The target is a thioredoxin domain-containing protein from the Bacillaceae, possibly just one domain of it. The site of interest spans a strand, neighbouring loops and parts of nearby helices, mixing hydrophobic side chains with charged ones.

Target sequence: MVPIQSLDEFYSLISDNDVAVLLVKTNGCSVCDAVEQQLEDGAVEDPEVPAVRIKLEDVPEFSGEYLVFSAPTVLLFIEGKEYWRGSRFVRFDEMNQMISSYKAE

The starting design, a helical minibinder of 87 residues: SEEELMEELNELYKKMSDPEAKKMFKGMMKFIKQVQEREDNKIYTNLVREYILELDAFDKQGGEPEEARELVKVFKKFLEELLKERQ

The predicted pose of the binder on its target:
């Protein structure tokens, strides 16, 4: 997955893409690694939608700005705004439904 | 009421000195603004519920500055009030 190393990189991503998926993870988190693998294996069904990752150790300010205190957390951004998030037991079916509904509009 | 809880959040910010708590306050205001601008109750209702769960996890961790913990408690009450009005 493409790593995001700063808030400025993240702002550019959500500005440049109508739909984006973000994984927030920490080091030493086996559940985070499993969710990352699911995303690499095509958990985001639409191939035009980028999936990127932030490690909180690298971008600690992300936690306060987007209120993320658990890992893993997957966030869905549409037109630069957060529309969905899932923690621990990530319901990718819900996320993909929301993406499909947006794209059909 | 949402209005009273919003005033409590603003009063906490005025007294706040911790930089991390200030960043959290700004994130909270950003979220509130986005929710208030949306007309689709189902979409933001689910997101608000996820935010409440995240704030519960924060409360259980301990070790964070007292200013941040106070802020989270008031913000959680605000989100709970928001859900109550949208039923």
């Amino acid at each position: 997955m493409v790593p995001i190393q700063s808030l400025d990189e993240f702002y550019s991503l959500i500005s440049d893409n109508d739909v984006a998926v973000l994984l927030v993870k920490t080091n030493g988190c086996s559940v985070c690694d499993a969710v990352e693998q699911q995303l690499e294996d095509g958990a985001v069904e639409d191939p035009e939608v980028p999936a990127v990752r932030i490690k909180l150790e690298d971008v600690p300010e992300f936690s306060g700005e987007y209120l993320v205190f658990s890992a893993p957390t997957v966030l869905l951004f549409i037109e630069g705004k957060e529309y969905w998030r899932g923690s621990r037991f990530v319901r990718f079916d819900e996320m993909n439904q929301m993406i499909s509904s947006y794209k059909a509009e | 009421s949402e209005e009273e809880l919003m005033e409590e959040l603003n009063e906490l910010y005025k007294k706040m000195s911790d930089p991390e708590a200030k960043k959290m306050f700004k994130g909270m205001m950003k979220f509130i603004k986005q929710v208030q601008e949306r007309e689709d109750n189902k979409i933001y209702t689910n997101l608000v519920r996820e935010y409440i769960l995240e704030l519960d996890a924060f409360d259980k961790q301990g070790g964070e500055p007292e200013e941040a913990r106070e802020l989270v408690k008031v913000f959680k009450k605000f989100l709970e009030e928001l859900l109550k009005e949208r039923q």

Every structure and change in binding described here is a computer prediction, not a laboratory observation. Each mutant edits the best binder so far, the incumbent, and is compared with it.

## Mutant 1

The first edit is Leu47 to Asp. In the binder's third helix, the leucine lies against the target strand from Glu82 to Arg85.

With aspartate in place, the binder is predicted to underperform the incumbent badly, and no reliable pose emerges. Probably the short, charged side chain both sacrifices packing and repels target Glu82.

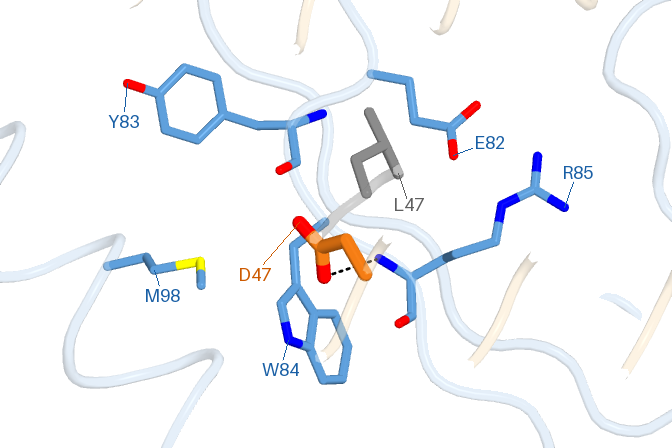
Leu47 to Asp, with the old side chain gray, the new one orange, and target Glu82, Tyr83, Trp84 and Arg85 blue. These views use one predicted model apiece and draw its polar contacts as dashes; a bond that most other predictions lack is treated as absent in the text.

## Mutant 2

Tyr51 to Phe removes a hydroxyl. The tyrosine touches target Leu67 and hydrogen-bonds to Glu82 and Arg85.

When it comes to this edit, predicted binding stays about where it was, and the incumbent remains. The ring still meets target Leu67 and Arg85, and new contacts from binder Glu37 and Asn46 may offset the lost bonds.

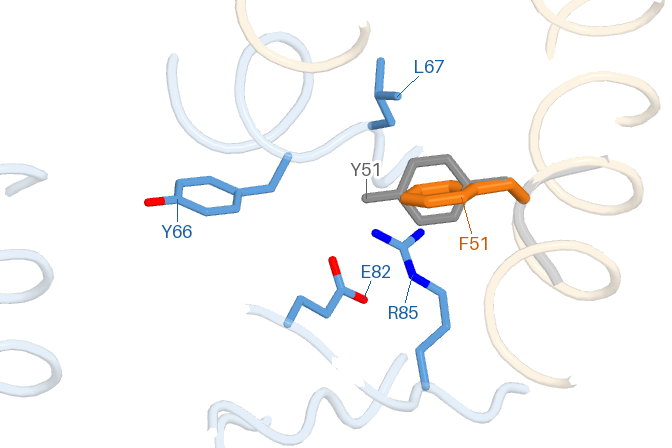
Tyr51 to Phe beside target Leu67, Glu82 and Arg85.

## Mutant 3

Leu47 to Arg replaces the leucine on the target strand with a positive residue.

Owing to this edit, the modelled complex weakens sharply. Arginine forms a salt bridge with target Glu82 but gives up Trp84 and Arg85, suggesting that a charge pair cannot replace hydrophobic packing here.

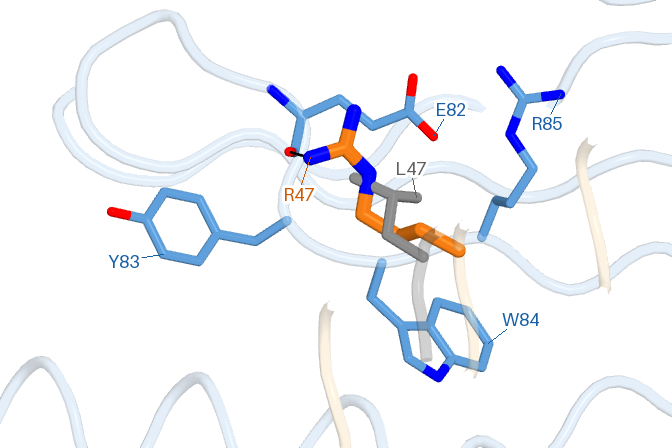
Leu47 to Arg with target Glu82 through Arg85.

## Mutant 4

This mutant combines Ile43 to Phe, Leu47 to Arg and Leu55 to Trp. On the target, the old residues respectively touch Tyr83, cover the strand and graze Phe69.

In the event of these edits, affinity will probably decrease. The binder docks differently: Phe43 meets target Glu82, Trp55 finds no steady partner, and Arg47 pairs with target Glu82 while nearing the positive Arg85. Repulsion may contribute, but the three effects cannot be separated.

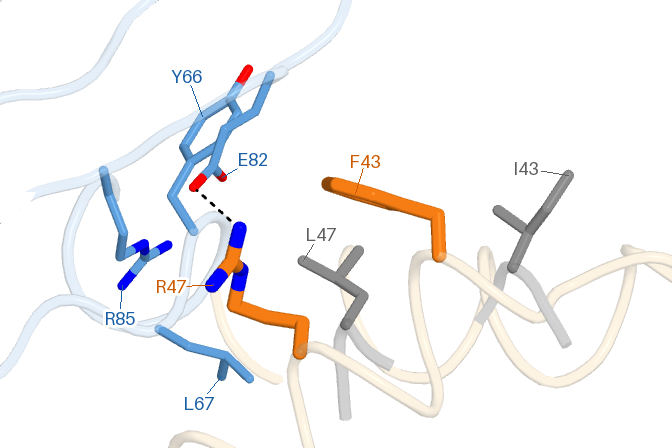
Leu47 to Arg and Ile43 to Phe near target Leu67, Glu82 and Arg85, with the old binder laid onto the new pose.

## Mutant 5

Glu54 to Gly removes a side chain that rests on target Val68 and Phe69 and hydrogen-bonds to Phe69 and Ser70.

In terms of predicted binding, the edit leaves the binder on par with the incumbent, and it is not kept. Glycine only brushes target Phe69, while binder Glu37 gains a salt bridge to target Lys81. Perhaps the glutamate's bonds barely repay the cost of taking it out of water.

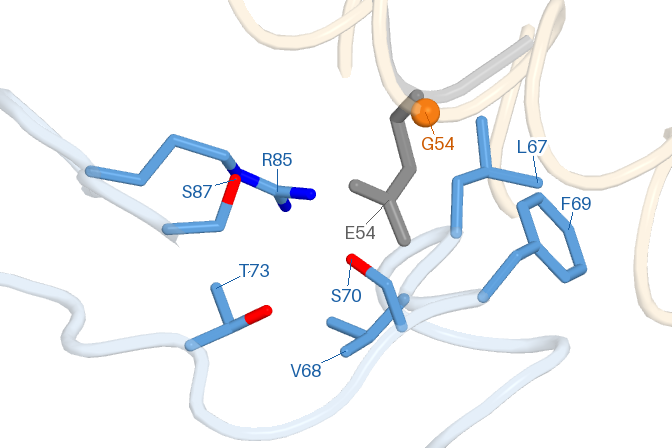
Glu54 to Gly beside target Val68, Phe69 and Ser70.

## Mutant 6

Gln34 to Asp, Glu50 to Gly and Phe58 to Leu change residues that touch target Lys81, Arg85 and Phe69, respectively.

With all three in place, the binder roughly matches the incumbent in the prediction and does not replace it. Leu58 still reaches target Phe69, but the other two contacts fade and binder Met24 disengages. New contacts from binder Asn46 to target Trp84 and Arg85 may compensate.

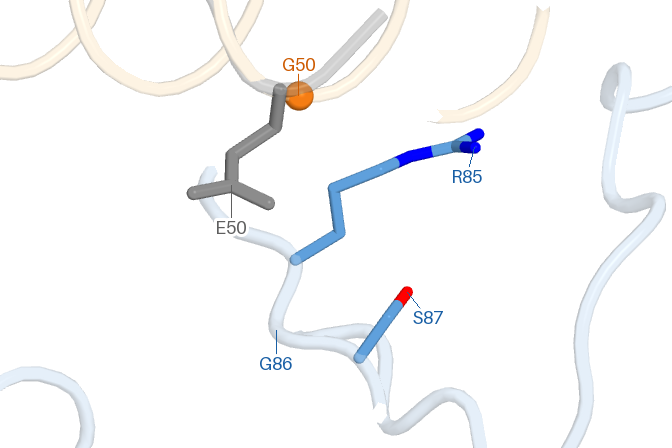
Glu50 to Gly with target Arg85, Gly86 and Ser87.

## Mutant 7

Met24 to Thr alters the binder's second helix, where methionine lies across target Gly64, Leu67 and Phe69.

As for this edit, computed binding gets worse. Threonine only skims the first two and misses Phe69, so it is probably too short to cover this hydrophobic patch.

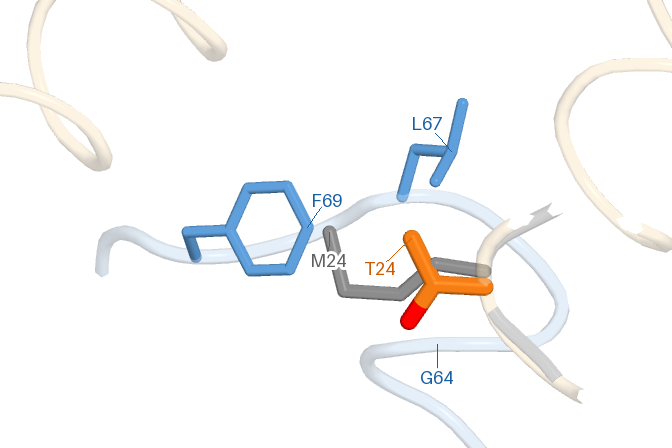
Met24 to Thr facing target Gly64, Leu67 and Phe69.

## Mutant 8

Gln34 to Gly joins Glu50 to Gly and Phe58 to Leu, again changing the partners of target Lys81, Arg85 and Phe69.

Owing to this trio, the complex is predicted to weaken greatly. Gly34 makes no lasting contact, and binder Met24, Tyr51 and Glu54 each lose some packing. Only position 34 differs from mutant 6, so glycine there seems costly in this setting, perhaps because it loosens one helix while Gly50 loosens another.

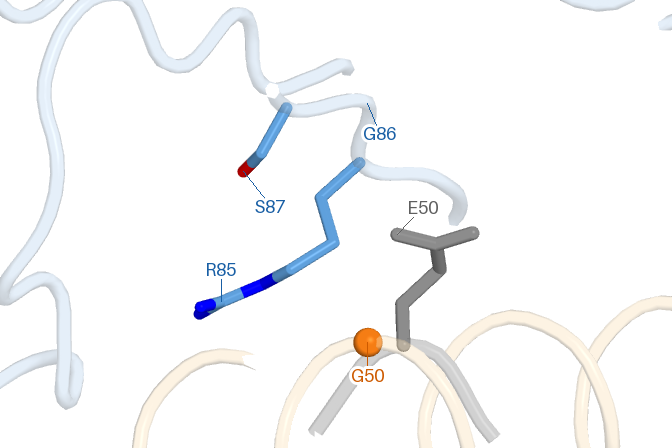
Glu50 to Gly near target Arg85, Gly86 and Ser87.

## Mutant 9

Lys30 to Arg keeps a positive charge. The lysine forms a salt bridge with target Glu65 and a hydrogen bond with Tyr66.

Given this swap, affinity is expected to increase, and the mutant becomes the incumbent. Arginine bonds to the backbone of target Glu65 and leans on Tyr66. Its broad, flat tip plausibly suits both jobs.

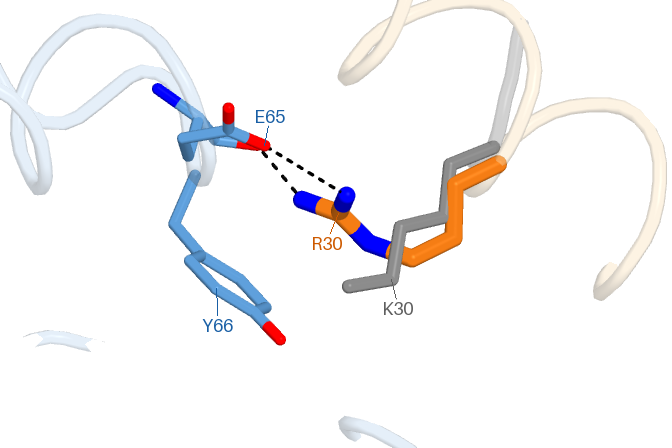
Lys30 to Arg beside target Glu65 and Tyr66.

## Mutant 10

Leu55 to Met and Phe78 to Val change two residues with no consistent target contact.

In terms of modelled binding, the pair makes the binder superior to the incumbent, and both edits carry forward. Met55 now reaches target Phe69, while Val78 stays off the interface. Methionine's flexible reach is a likely explanation, though Val78 could matter through the binder's own packing.

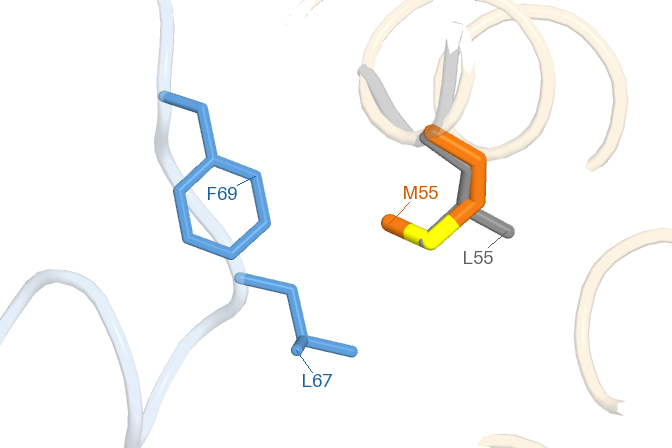
Leu55 to Met with target Leu67 and Phe69.

## Mutant 11

Next come Arg30 to Trp and Met55 to Tyr. The arginine engages target Glu65 and Tyr66, and the methionine touches target Phe69.

With both aromatics in place, the binder is predicted to fall far below the incumbent. Its pose is too uncertain to read contacts from. The rings may be too bulky, and tryptophan cannot balance the charge of target Glu65.

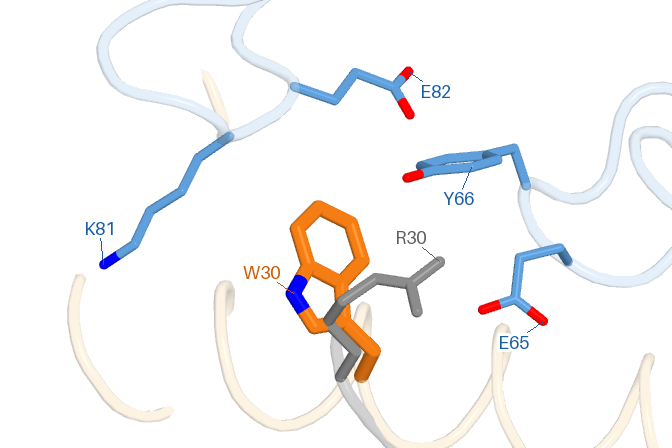
Arg30 to Trp near target Glu65 and Tyr66.

## Mutant 12

Leu47 to Gln, Glu50 to Gly and Tyr51 to Asn alter three residues along the target strand, all touching its Arg85.

When it comes to this set, predicted binding gets worse. Gln47 and Asn51 both hydrogen-bond to target Glu82, but Gly50 loses contact, the pose shifts, and binder Met24 and Met28 leave target Leu67. Polar bonds apparently do not make up for the lost packing.

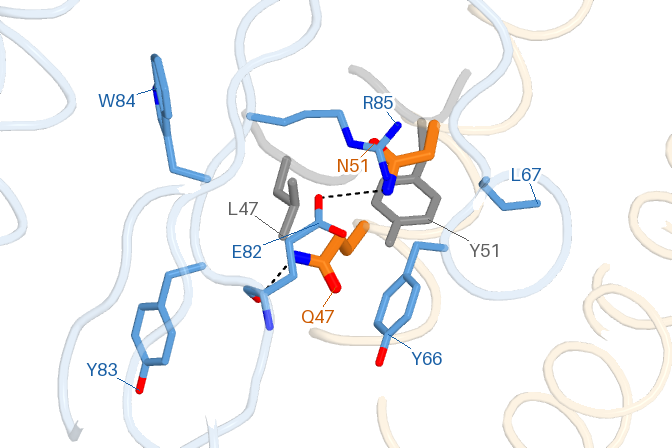
Tyr51 to Asn and Leu47 to Gln with target Leu67 and Glu82 through Arg85.

## Mutant 13

Gly27 to Asn adds a side chain where the binder only grazes target Glu65 and Leu67.

After this edit, the modelled complex is about as strong as before, so the incumbent stays. Asparagine bonds to the backbone of target Gly64 and Glu65, but binder Arg30 loses its salt bridge to Glu65, possibly an even trade.

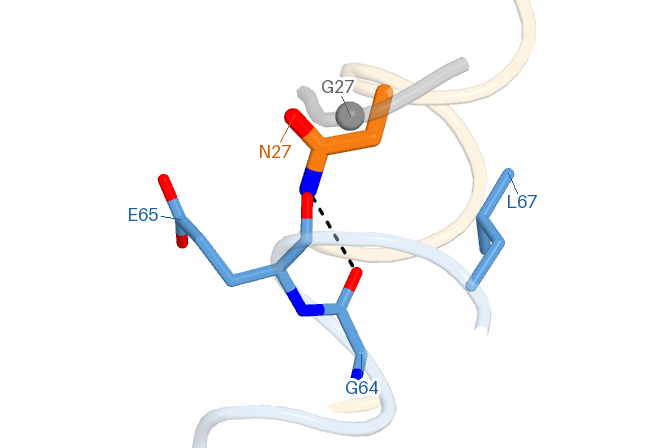
Gly27 to Asn beside target Gly64, Glu65 and Leu67.

## Mutant 14

The edits are Phe31 to His, Gln34 to Gly and Glu54 to Ala. Phe31 has no steady target partner, Gln34 meets target Lys81 and Glu82, and Glu54 bonds to target Phe69 and Ser70.

In the event of these edits, affinity is predicted to increase, and all three enter the incumbent. His31 settles against target Tyr66 and Leu67, while Gly34 and Ala54 make little or no contact. Binder Arg38 also engages target Glu82 and Tyr83, and binder Ile43 reaches target Met98. These additions may explain the gain, though no single edit can claim it. Gly34 is tolerated here, where Glu50 is intact.

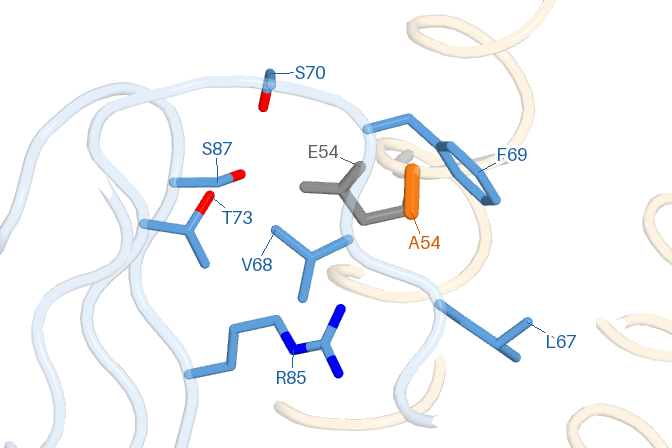
Glu54 to Ala with target Leu67, Phe69, Ser70 and Arg85.

## Mutant 15

Gly27 to Asn comes with Phe58 to Leu. The glycine skims target Gly64, Glu65 and Leu67, and the phenylalanine rests on target Phe69.

In terms of predicted binding, the pair makes the binder far inferior to the incumbent, with no trustworthy pose. Since Asn27 alone was neutral earlier, suspicion falls on the lost aromatic ring or on the combination.

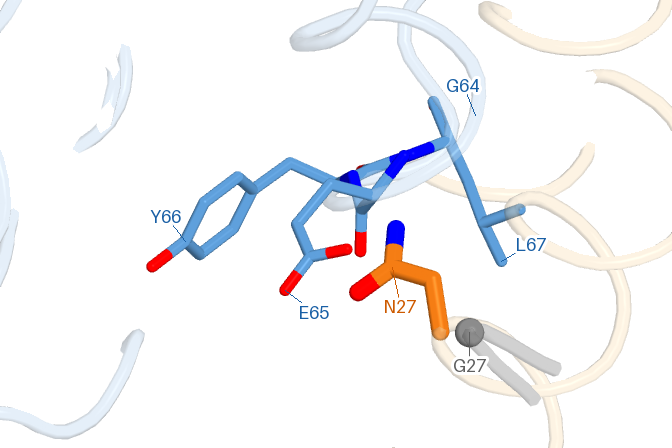
Gly27 to Asn near target Gly64 through Leu67, with the mutant laid onto the earlier design's pose.

## Mutant 16

Phe58 to Leu is now paired with Asp59 to Leu. Of the old residues, only Phe58 steadily touches the target, at Phe69.

With both leucines in place, the binder is expected to trail the incumbent by a wide margin, and its placement is unresolved. The shared edit again suggests that the ring matters, although mutant 6 tolerated its loss in another background.

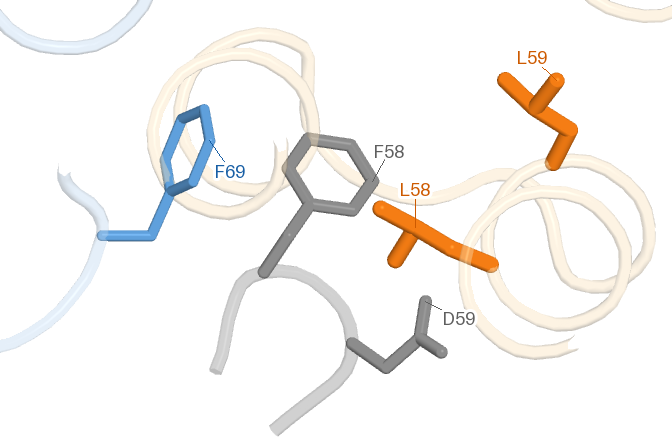
Phe58 to Leu and Asp59 to Leu near target Phe69, with the mutant laid onto the earlier design's pose.

## Mutant 17

Lys23 to Asn shortens a residue that only brushes target Gly64.

As for this edit, computed binding stays about level, and the lysine is retained. Asparagine lightly touches target Glu61, Gly64 and Glu65, so the position seems peripheral.

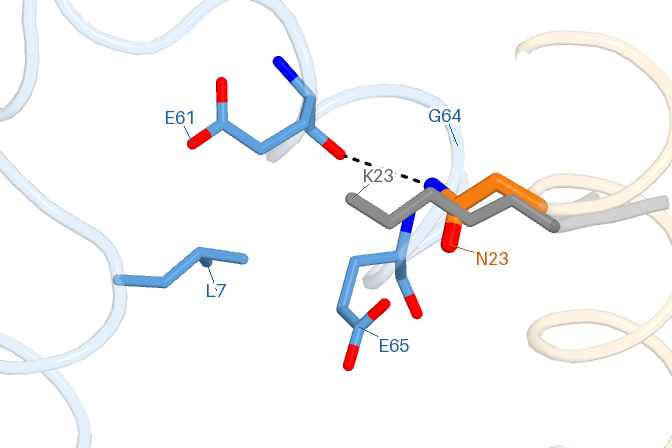
Lys23 to Asn with target Glu61, Gly64 and Glu65.

## Mutant 18

Gly27 to Asn accompanies Leu53 to Glu. The glycine lies near target Gly64, Glu65 and Leu67, and the leucine leans on target Arg88.

Following these edits, the predicted complex holds much as before, and neither is kept. Asn27 bonds to the backbone of target Gly64 and touches Glu65, while Glu53 scarcely reaches target Ser87 and Arg88. Both effects are probably small.

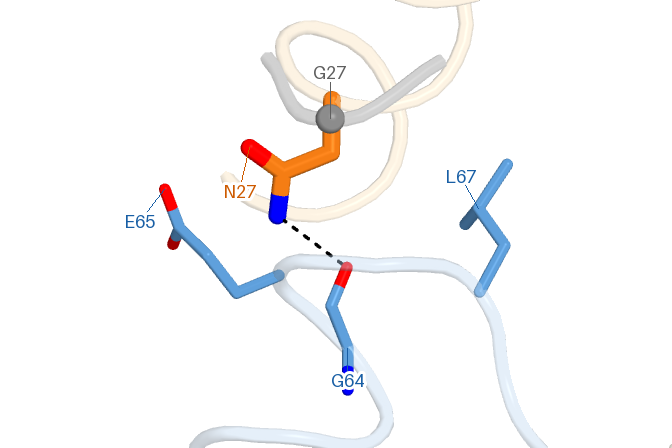
Gly27 to Asn facing target Gly64, Glu65 and Leu67.

## Mutant 19

Leu53 to Glu, on its own, replaces the leucine beside target Arg88.

Given this edit, affinity is expected to stay put, and the incumbent stands. Glutamate forms a salt bridge with that arginine, but with water competing for both charges, it may be worth no more than the leucine's packing.

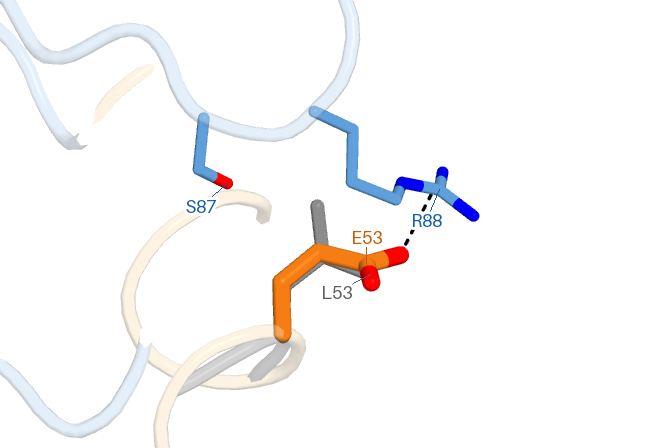
Leu53 to Glu beside target Ser87 and Arg88.

## What this target wants

The best design overall is mutant 14: SEEELMEELNELYKKMSDPEAKKMFKGMMRHIKGVQEREDNKIYTNLVREYILAMDAFDKQGGEPEEARELVKVFKKVLEELLKERQ

It carries Lys30 to Arg, Phe31 to His, Gln34 to Gly, Glu54 to Ala, Leu55 to Met and Phe78 to Val. It is predicted to bind far better than the start, with a confidently modelled interface.

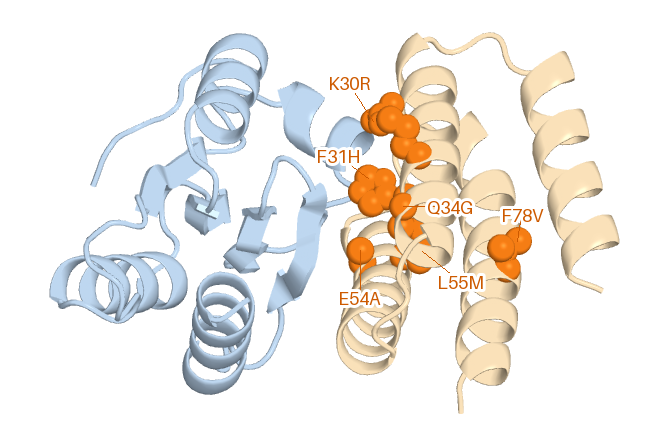
The final complex, with the target pale blue, the binder pale orange and side chains that differ from the start as orange spheres.

The predictions favor covering target Leu67 and Phe69 with long hydrophobic or aromatic side chains, here binder Met24, Met28, His31, Met55, Phe58 and Phe75. Beside that patch, they prefer arginine at binder position 30, facing target Glu65. Along the target strand from Glu82 to Arg85, they favor leucine at binder position 47, supported by Arg38, Ile43, Asn46, Glu50 and an aromatic ring at 51, whose hydroxyl appears optional.

They disfavor charge at binder position 47 and a short side chain at 24. Combinations with bulky rings at 30 and 55, or glycines at 34 and 50, also fare poorly, as do most with leucine at 58. Extra polar contacts at 27 or 53 bring no predicted gain, so preserving the hydrophobic packing comes first.